The target was a STAS domain-containing protein from Leptospiraceae.

Target sequence: MEIKDLDYNIQYDEATKTVKFTGSIRLQNLPAYEPIKLFLRDVAKLCQGALLTMDFRELQFVNSSGITTLSMFIIDSRKSATYQIKIKGSLNVSWQSKSLSNFKKLWDQVVLEIS

Starting nanobody, numbered sequentially along the chain: QVQLVESGGGLVQPGGSLRLSCAASGFTFNEDYDALMGWFRQAPGQGLEAVAAINLSEDTTYYADSVKGRFTISRDNSKNTLYLQMNSLRAEDTAVYYCAALIFDLRRGGDFDLYWGQGTLVTVSS

All structures and binding outcomes here were computed, and none was measured.

## Variant 1: D34Q

With D34Q, the binder was predicted to be far looser than the parent sequence, which at this point was the starting nanobody. Asp34 in CDR1 had rested against target Ser64 and hydrogen-bonded to it. The glutamine version could not be placed reliably on the target, so its contacts offered no explanation.

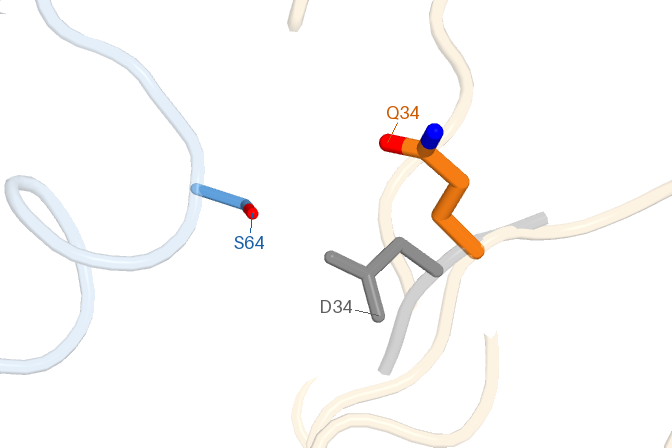
D34Q beside target Ser64, with the old side chain gray, the new one orange and the target blue. In every panel, a dashed line is a polar contact in that particular model; the text counts only contacts that most of the models share.

## Variant 2: D111Y

Judged against the parent sequence, D111Y improved predicted binding. Asp111 in CDR3 had formed a salt bridge with target Lys98. Tyrosine gave that up but lay against target Ser94, Trp95 and Lys98, and the backbone of binder Leu114 gained a hydrogen bond to target Asn102. A broad ring apparently suited this patch better than a charge pair did. The edit was carried forward.

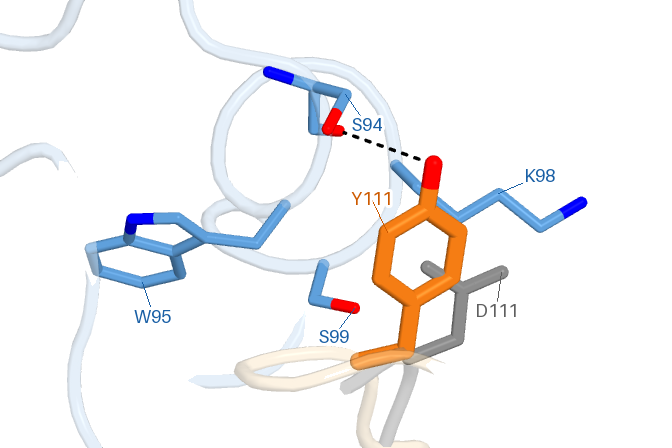
D111Y with target Ser94, Trp95, Lys98 and Ser99.

## Variant 3: F104Q, G110V, D113Y

When F104Q, G110V and D113Y were made together, predicted affinity fell sharply. In the parent's CDR3, Phe104 had touched target Ser64 and Ile67, Gly110 had grazed target Val62, Trp95 and Ser99, and Asp113 had hydrogen-bonded to target Asn102. No dependable complex emerged for the variant, and no single edit could be blamed.

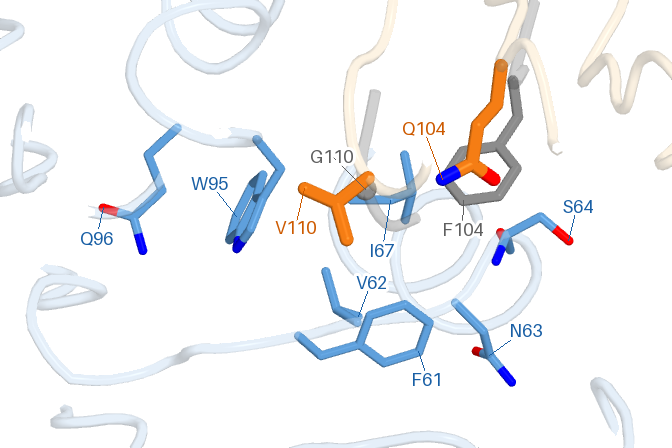
G110V and F104Q overlaid on the parent's binding position, near target Val62, Ser64, Ile67 and Trp95.

## Variant 4: E58Y

E58Y appeared unfavorable to modelled binding. Glu58 in CDR2 had hydrogen-bonded to target Ser65 and the backbone of target Leu30, whereas tyrosine only leaned on target Asn29. The ring probably could not replace a carboxylate that accepted hydrogen bonds at this spot.

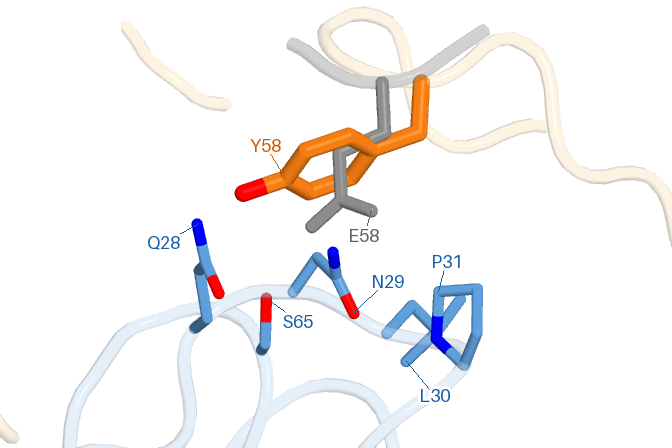
E58Y with target Asn29, Leu30 and Ser65.

## Variant 5: N55L, T60F, F104Q

N55L, T60F and F104Q together gave stronger predicted binding than the parent sequence. In CDR2, Leu55 kept contact with target Leu30 and replaced asparagine's hydrogen bond to target Thr68 with packing. Binder Phe60 reached target Met72 as well as Leu30, so both edits plausibly helped cover a nonpolar patch.

In CDR3, Gln104 stayed against target Ser64 and Ile67 and added hydrogen bonds to target Thr68 and the Ser64 backbone. Binder Asp34 lost its bond to that serine. The gain belonged to the combination, and all three edits were carried forward.

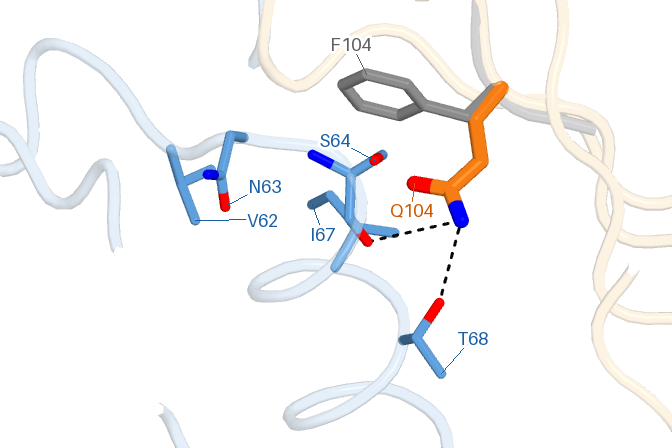
F104Q with target Ser64, Ile67 and Thr68.

## Variant 6: F112H

F112H left predicted binding about where it was. Like phenylalanine, His112 in CDR3 contacted target Ile67, Ser99 and Asn102, with its backbone hydrogen-bonded to the latter two. It lost target Phe103 but added a bond to the target Ser99 backbone, perhaps an even trade. The parent sequence kept Phe112.

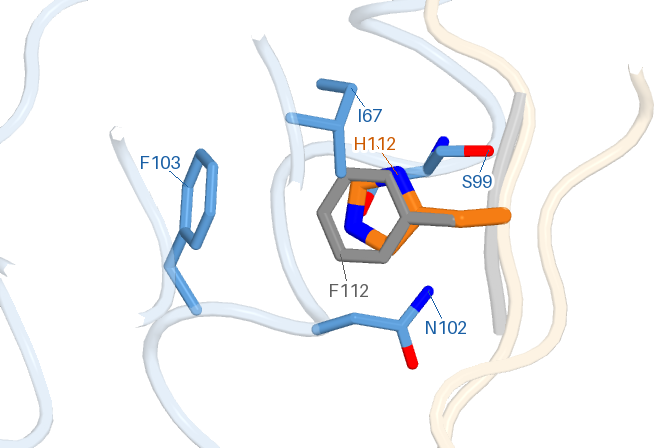
F112H with target Ile67, Ser99, Asn102 and Phe103.

## Variant 7: Q104F

The Q104F reversion was predicted to bind on par with the parent sequence. Phenylalanine still sat against target Ser64 and Ile67 without glutamine's hydrogen bonds, while binder Asp34 regained its bond to target Ser64. This suggested that the gain in variant 5 came mainly from one or both CDR2 edits. Gln104 stayed in the binder.

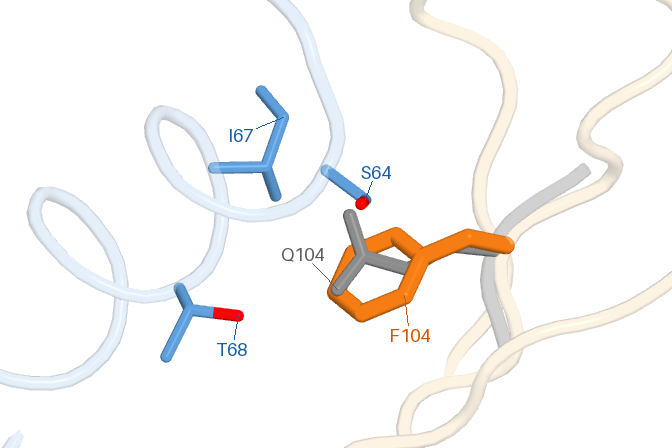
Q104F with target Ser64, Ile67 and Thr68.

## Variant 8: G109A, F112L, L114Y

Relative to the parent sequence, G109A, F112L and L114Y greatly diminished predicted binding. In CDR3, Ala109 only brushed target Phe61, and Leu112 lost the backbone bonds to target Ser99 and Asn102. Binder Tyr114 still touched target Asn102 but lost leucine's backbone bond there, along with its contacts to target Lys105 and Leu106. The binder also shifted, suggesting that this stretch of CDR3 helped set its position.

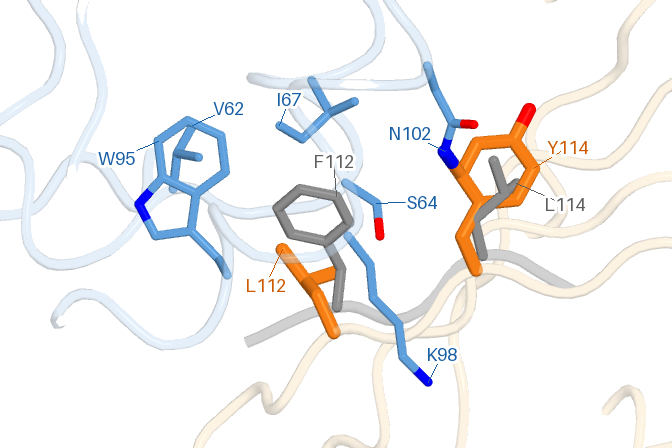
F112L and L114Y near target Ile67, Trp95 and Asn102, with the parent overlaid on the variant's binding position.

## Variant 9: E58T, F60I, G109V

With E58T, F60I and G109V, computed affinity dropped steeply. Binder Thr58 made no lasting target contact, probably being too short to reach glutamate's partners. Binder Ile60 traded target Met72 for Pro31, and binder Val109 met target Phe61. Next door, binder Gly110 lost its backbone hydrogen bond to target Val62, so either loop could have contributed.

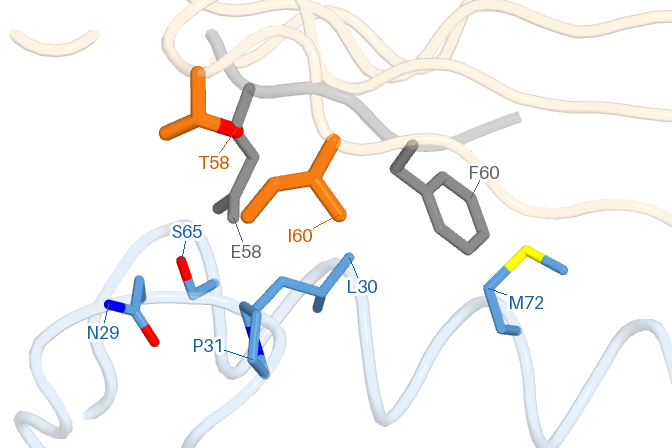
E58T and F60I with target Asn29, Leu30, Pro31, Ser65 and Met72.

## Variant 10: Y62W

Y62W seemed inconsequential for predicted binding. Either ring at this CDR2 position rested on target Met72, and the larger one found no additional partner. The binder kept Tyr62.

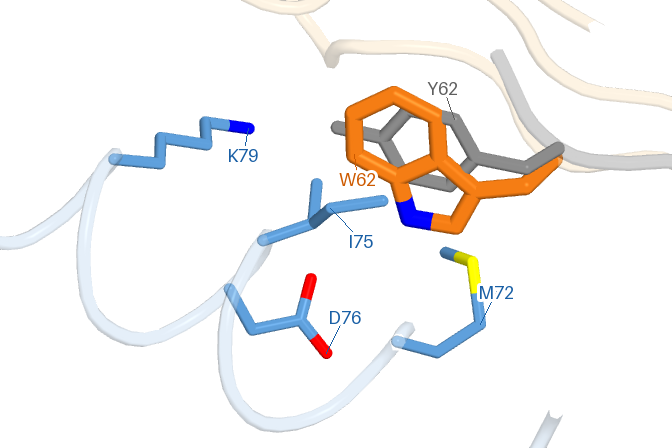
Y62W with target Met72, Ile75, Asp76 and Lys79.

## Variant 11: D34N, Y111T, D113N

D34N, Y111T and D113N gave weaker modelled binding than the parent sequence. Binder Asn34 settled against target Ser64, but binder Thr111 kept only target Trp95 among tyrosine's partners, and binder Asn113 lost the hydrogen bond to target Asn102. The thinner CDR3 contact was a plausible cause, though the edits were not separated.

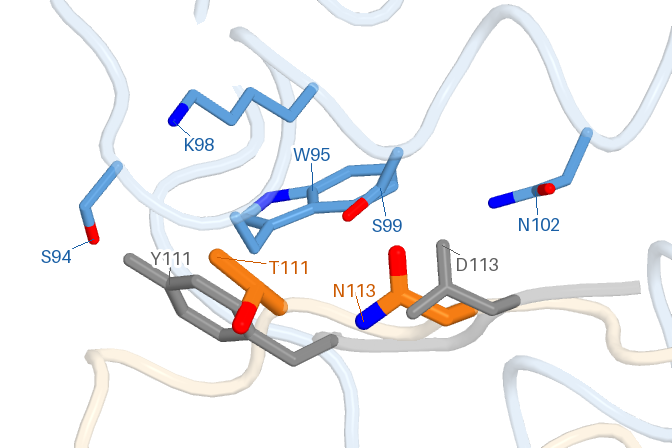
Y111T and D113N with target Ser94, Trp95, Lys98 and Asn102.

## Variant 12: L36Y, G110P, Y111V

Together, L36Y, G110P and Y111V weakened predicted binding. Tyr36 in CDR1 touched target Thr68 in addition to Met72. Binder Pro110 nestled against target Phe61, Val62 and Trp95 but lost glycine's backbone bond to that valine, consistent with proline having no amide hydrogen. Binder Val111 held only target Lys98. The added packing apparently did not cover the losses.

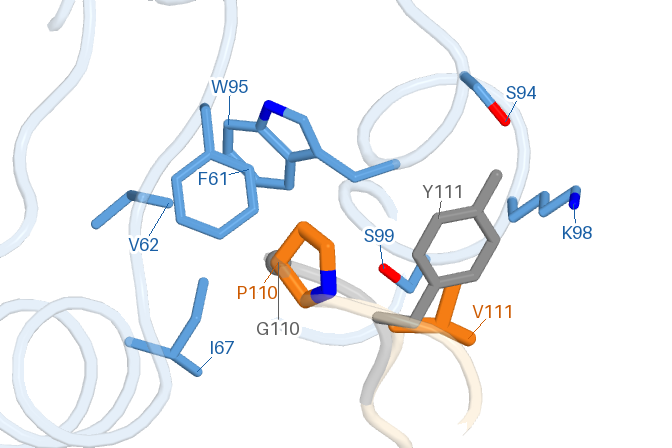
G110P and Y111V with target Phe61, Val62, Trp95 and Lys98.

## Variant 13: L55I, L102M, Q104F

A binder carrying L55I, L102M and Q104F was predicted to be much looser than the parent sequence. Binder Ile55 lost target Leu30 and hardly reached Thr68, while Met102 in CDR3 made firmer contact with target Ser71 and Leu106. Binder Phe104 again lacked glutamine's hydrogen bonds. Since Q104F alone had been neutral, suspicion fell on the other two edits.

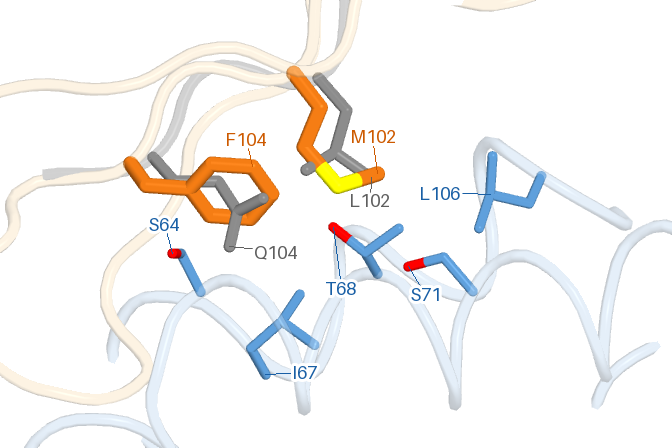
Q104F and L102M with target Ser64, Ile67, Ser71 and Leu106.

## Variant 14: F60Y

Compared with the parent sequence, F60Y diminished computed binding. The CDR2 ring stayed on target Leu30 but exchanged target Met72 for Pro31, as isoleucine had. The added hydroxyl may have been a poor fit beside the nonpolar methionine.

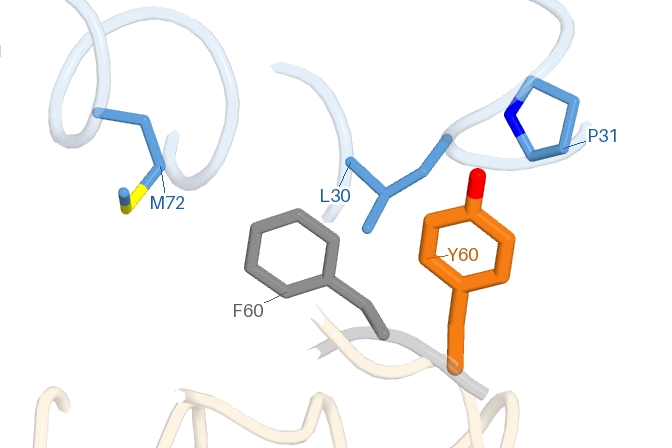
F60Y with target Leu30, Pro31 and Met72.

## Variant 15: L55I

When L55I was made alone, predicted affinity fell a long way. Isoleucine kept target Leu30 but lost Thr68, and binder Leu36 and Phe60 both came off target Met72. Branching closer to the backbone probably disturbed the surrounding packing. This edit could have accounted for much of the loss in variant 13.

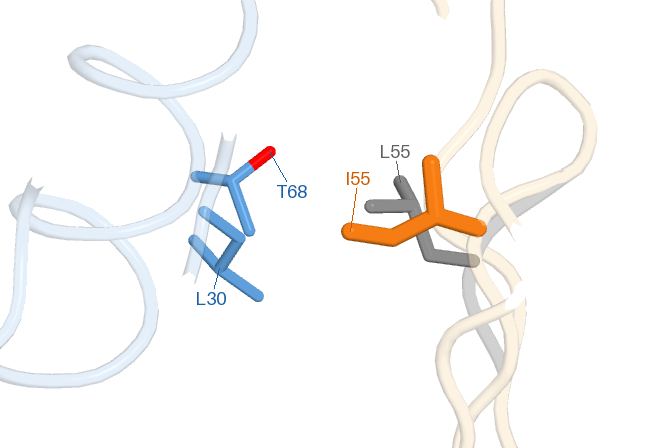
L55I with target Leu30 and Thr68.

## Variant 16: L36Y, E58D, Y111K

L36Y, E58D and Y111K looked highly unfavorable to predicted binding. The binder moved, its Tyr36 hydrogen-bonding to target Ser65 and its Leu55 leaving target Leu30 and Thr68. Binder Asp58 kept glutamate's charge but none of its steady contacts, hinting that length mattered. Binder Lys111 bonded to target Ser97 and left target Lys98, possibly through charge repulsion. With the whole binder displaced, the cause remained uncertain.

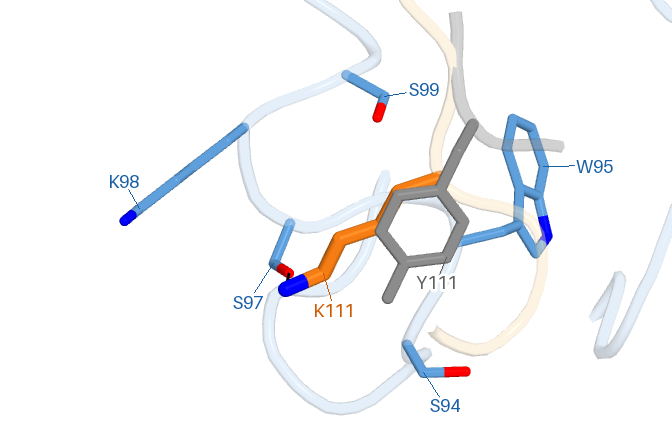
Y111K with target Ser94, Trp95, Ser97 and Lys98.

## Variant 17: L55N, F112S, L114M

L55N, F112S and L114M severely weakened modelled binding. Binder Asn55 hydrogen-bonded to target Ser65 in place of leucine's packing. In CDR3, Ser112 and Met114 made only glancing contacts and lost their backbone bonds to the target, and the binder shifted. Loosening both loops at once likely left too little to hold it in position.

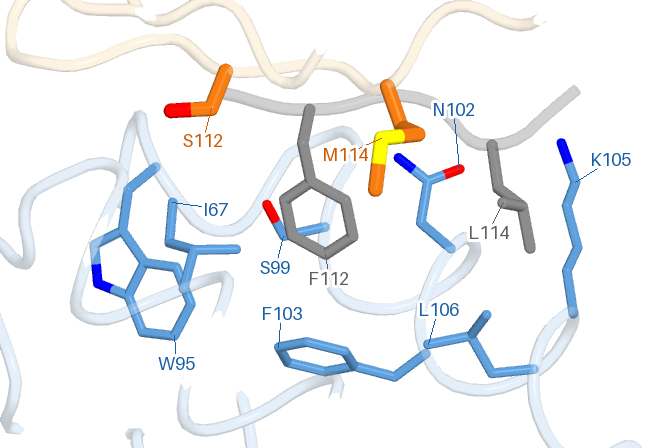
F112S and L114M with target Ile67, Ser99, Asn102, Phe103 and Leu106.

## Variant 18: D34A

D34A gave far weaker predicted binding than the parent sequence. Both aspartate and alanine only skimmed target Ser64, so direct contacts did not explain the drop. Elsewhere, binder Leu36 lost target Met72, binder Leu55 lost target Leu30, and binder Gln104 lost its bond to target Thr68. The CDR1 aspartate may have supported the neighboring loops.

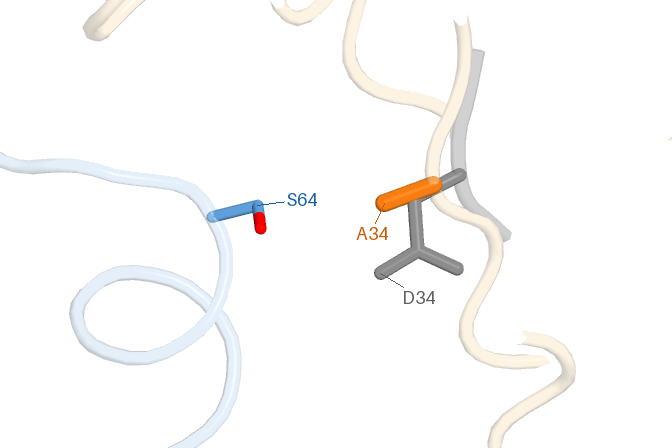
D34A beside target Ser64.

## The resulting design

The best design overall was variant 5, carrying N55L, T60F, F104Q and D111Y. It was predicted to bind far better than the starting nanobody, with moderate confidence in the modelled interface.

Final sequence: QVQLVESGGGLVQPGGSLRLSCAASGFTFNEDYDALMGWFRQAPGQGLEAVAAILLSEDFTYYADSVKGRFTISRDNSKNTLYLQMNSLRAEDTAVYYCAALIQDLRRGGYFDLYWGQGTLVTVSS

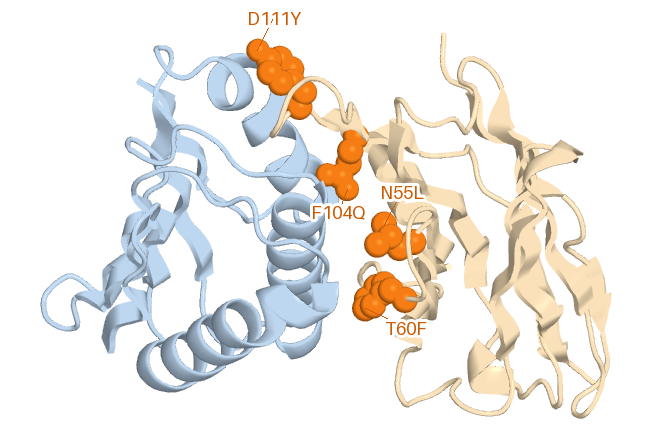
The final complex, with the target pale blue, the binder pale orange and side chains that differ from the start as orange spheres.

## What the predictions favored

Around target Leu30, Thr68 and Met72, the predictions favored nonpolar CDR2 side chains of a particular shape: leucine at 55 and phenylalanine at 60. Even their close relatives, isoleucine and tyrosine respectively, did worse. Binder position 58 did best as glutamate, which reached target Ser65 and the Leu30 backbone.

In CDR3, they favored tyrosine at 111 across target Ser94, Trp95 and Lys98, and a ring at 112, either phenylalanine or histidine, by target Ile67, Ser99 and Asn102. Binder Gly110, Asp113 and Leu114 supplied hydrogen bonds that looked worth keeping, although they were only edited in combinations. There was some freedom at binder positions 104 (glutamine or phenylalanine) and 62 (tyrosine or tryptophan).

The predictions argued against replacing binder Asp34, however slight its contact looked. Every variant that shortened binder Glu58 or removed the ring at 111 or 112 also fared worse, though each carried other edits too.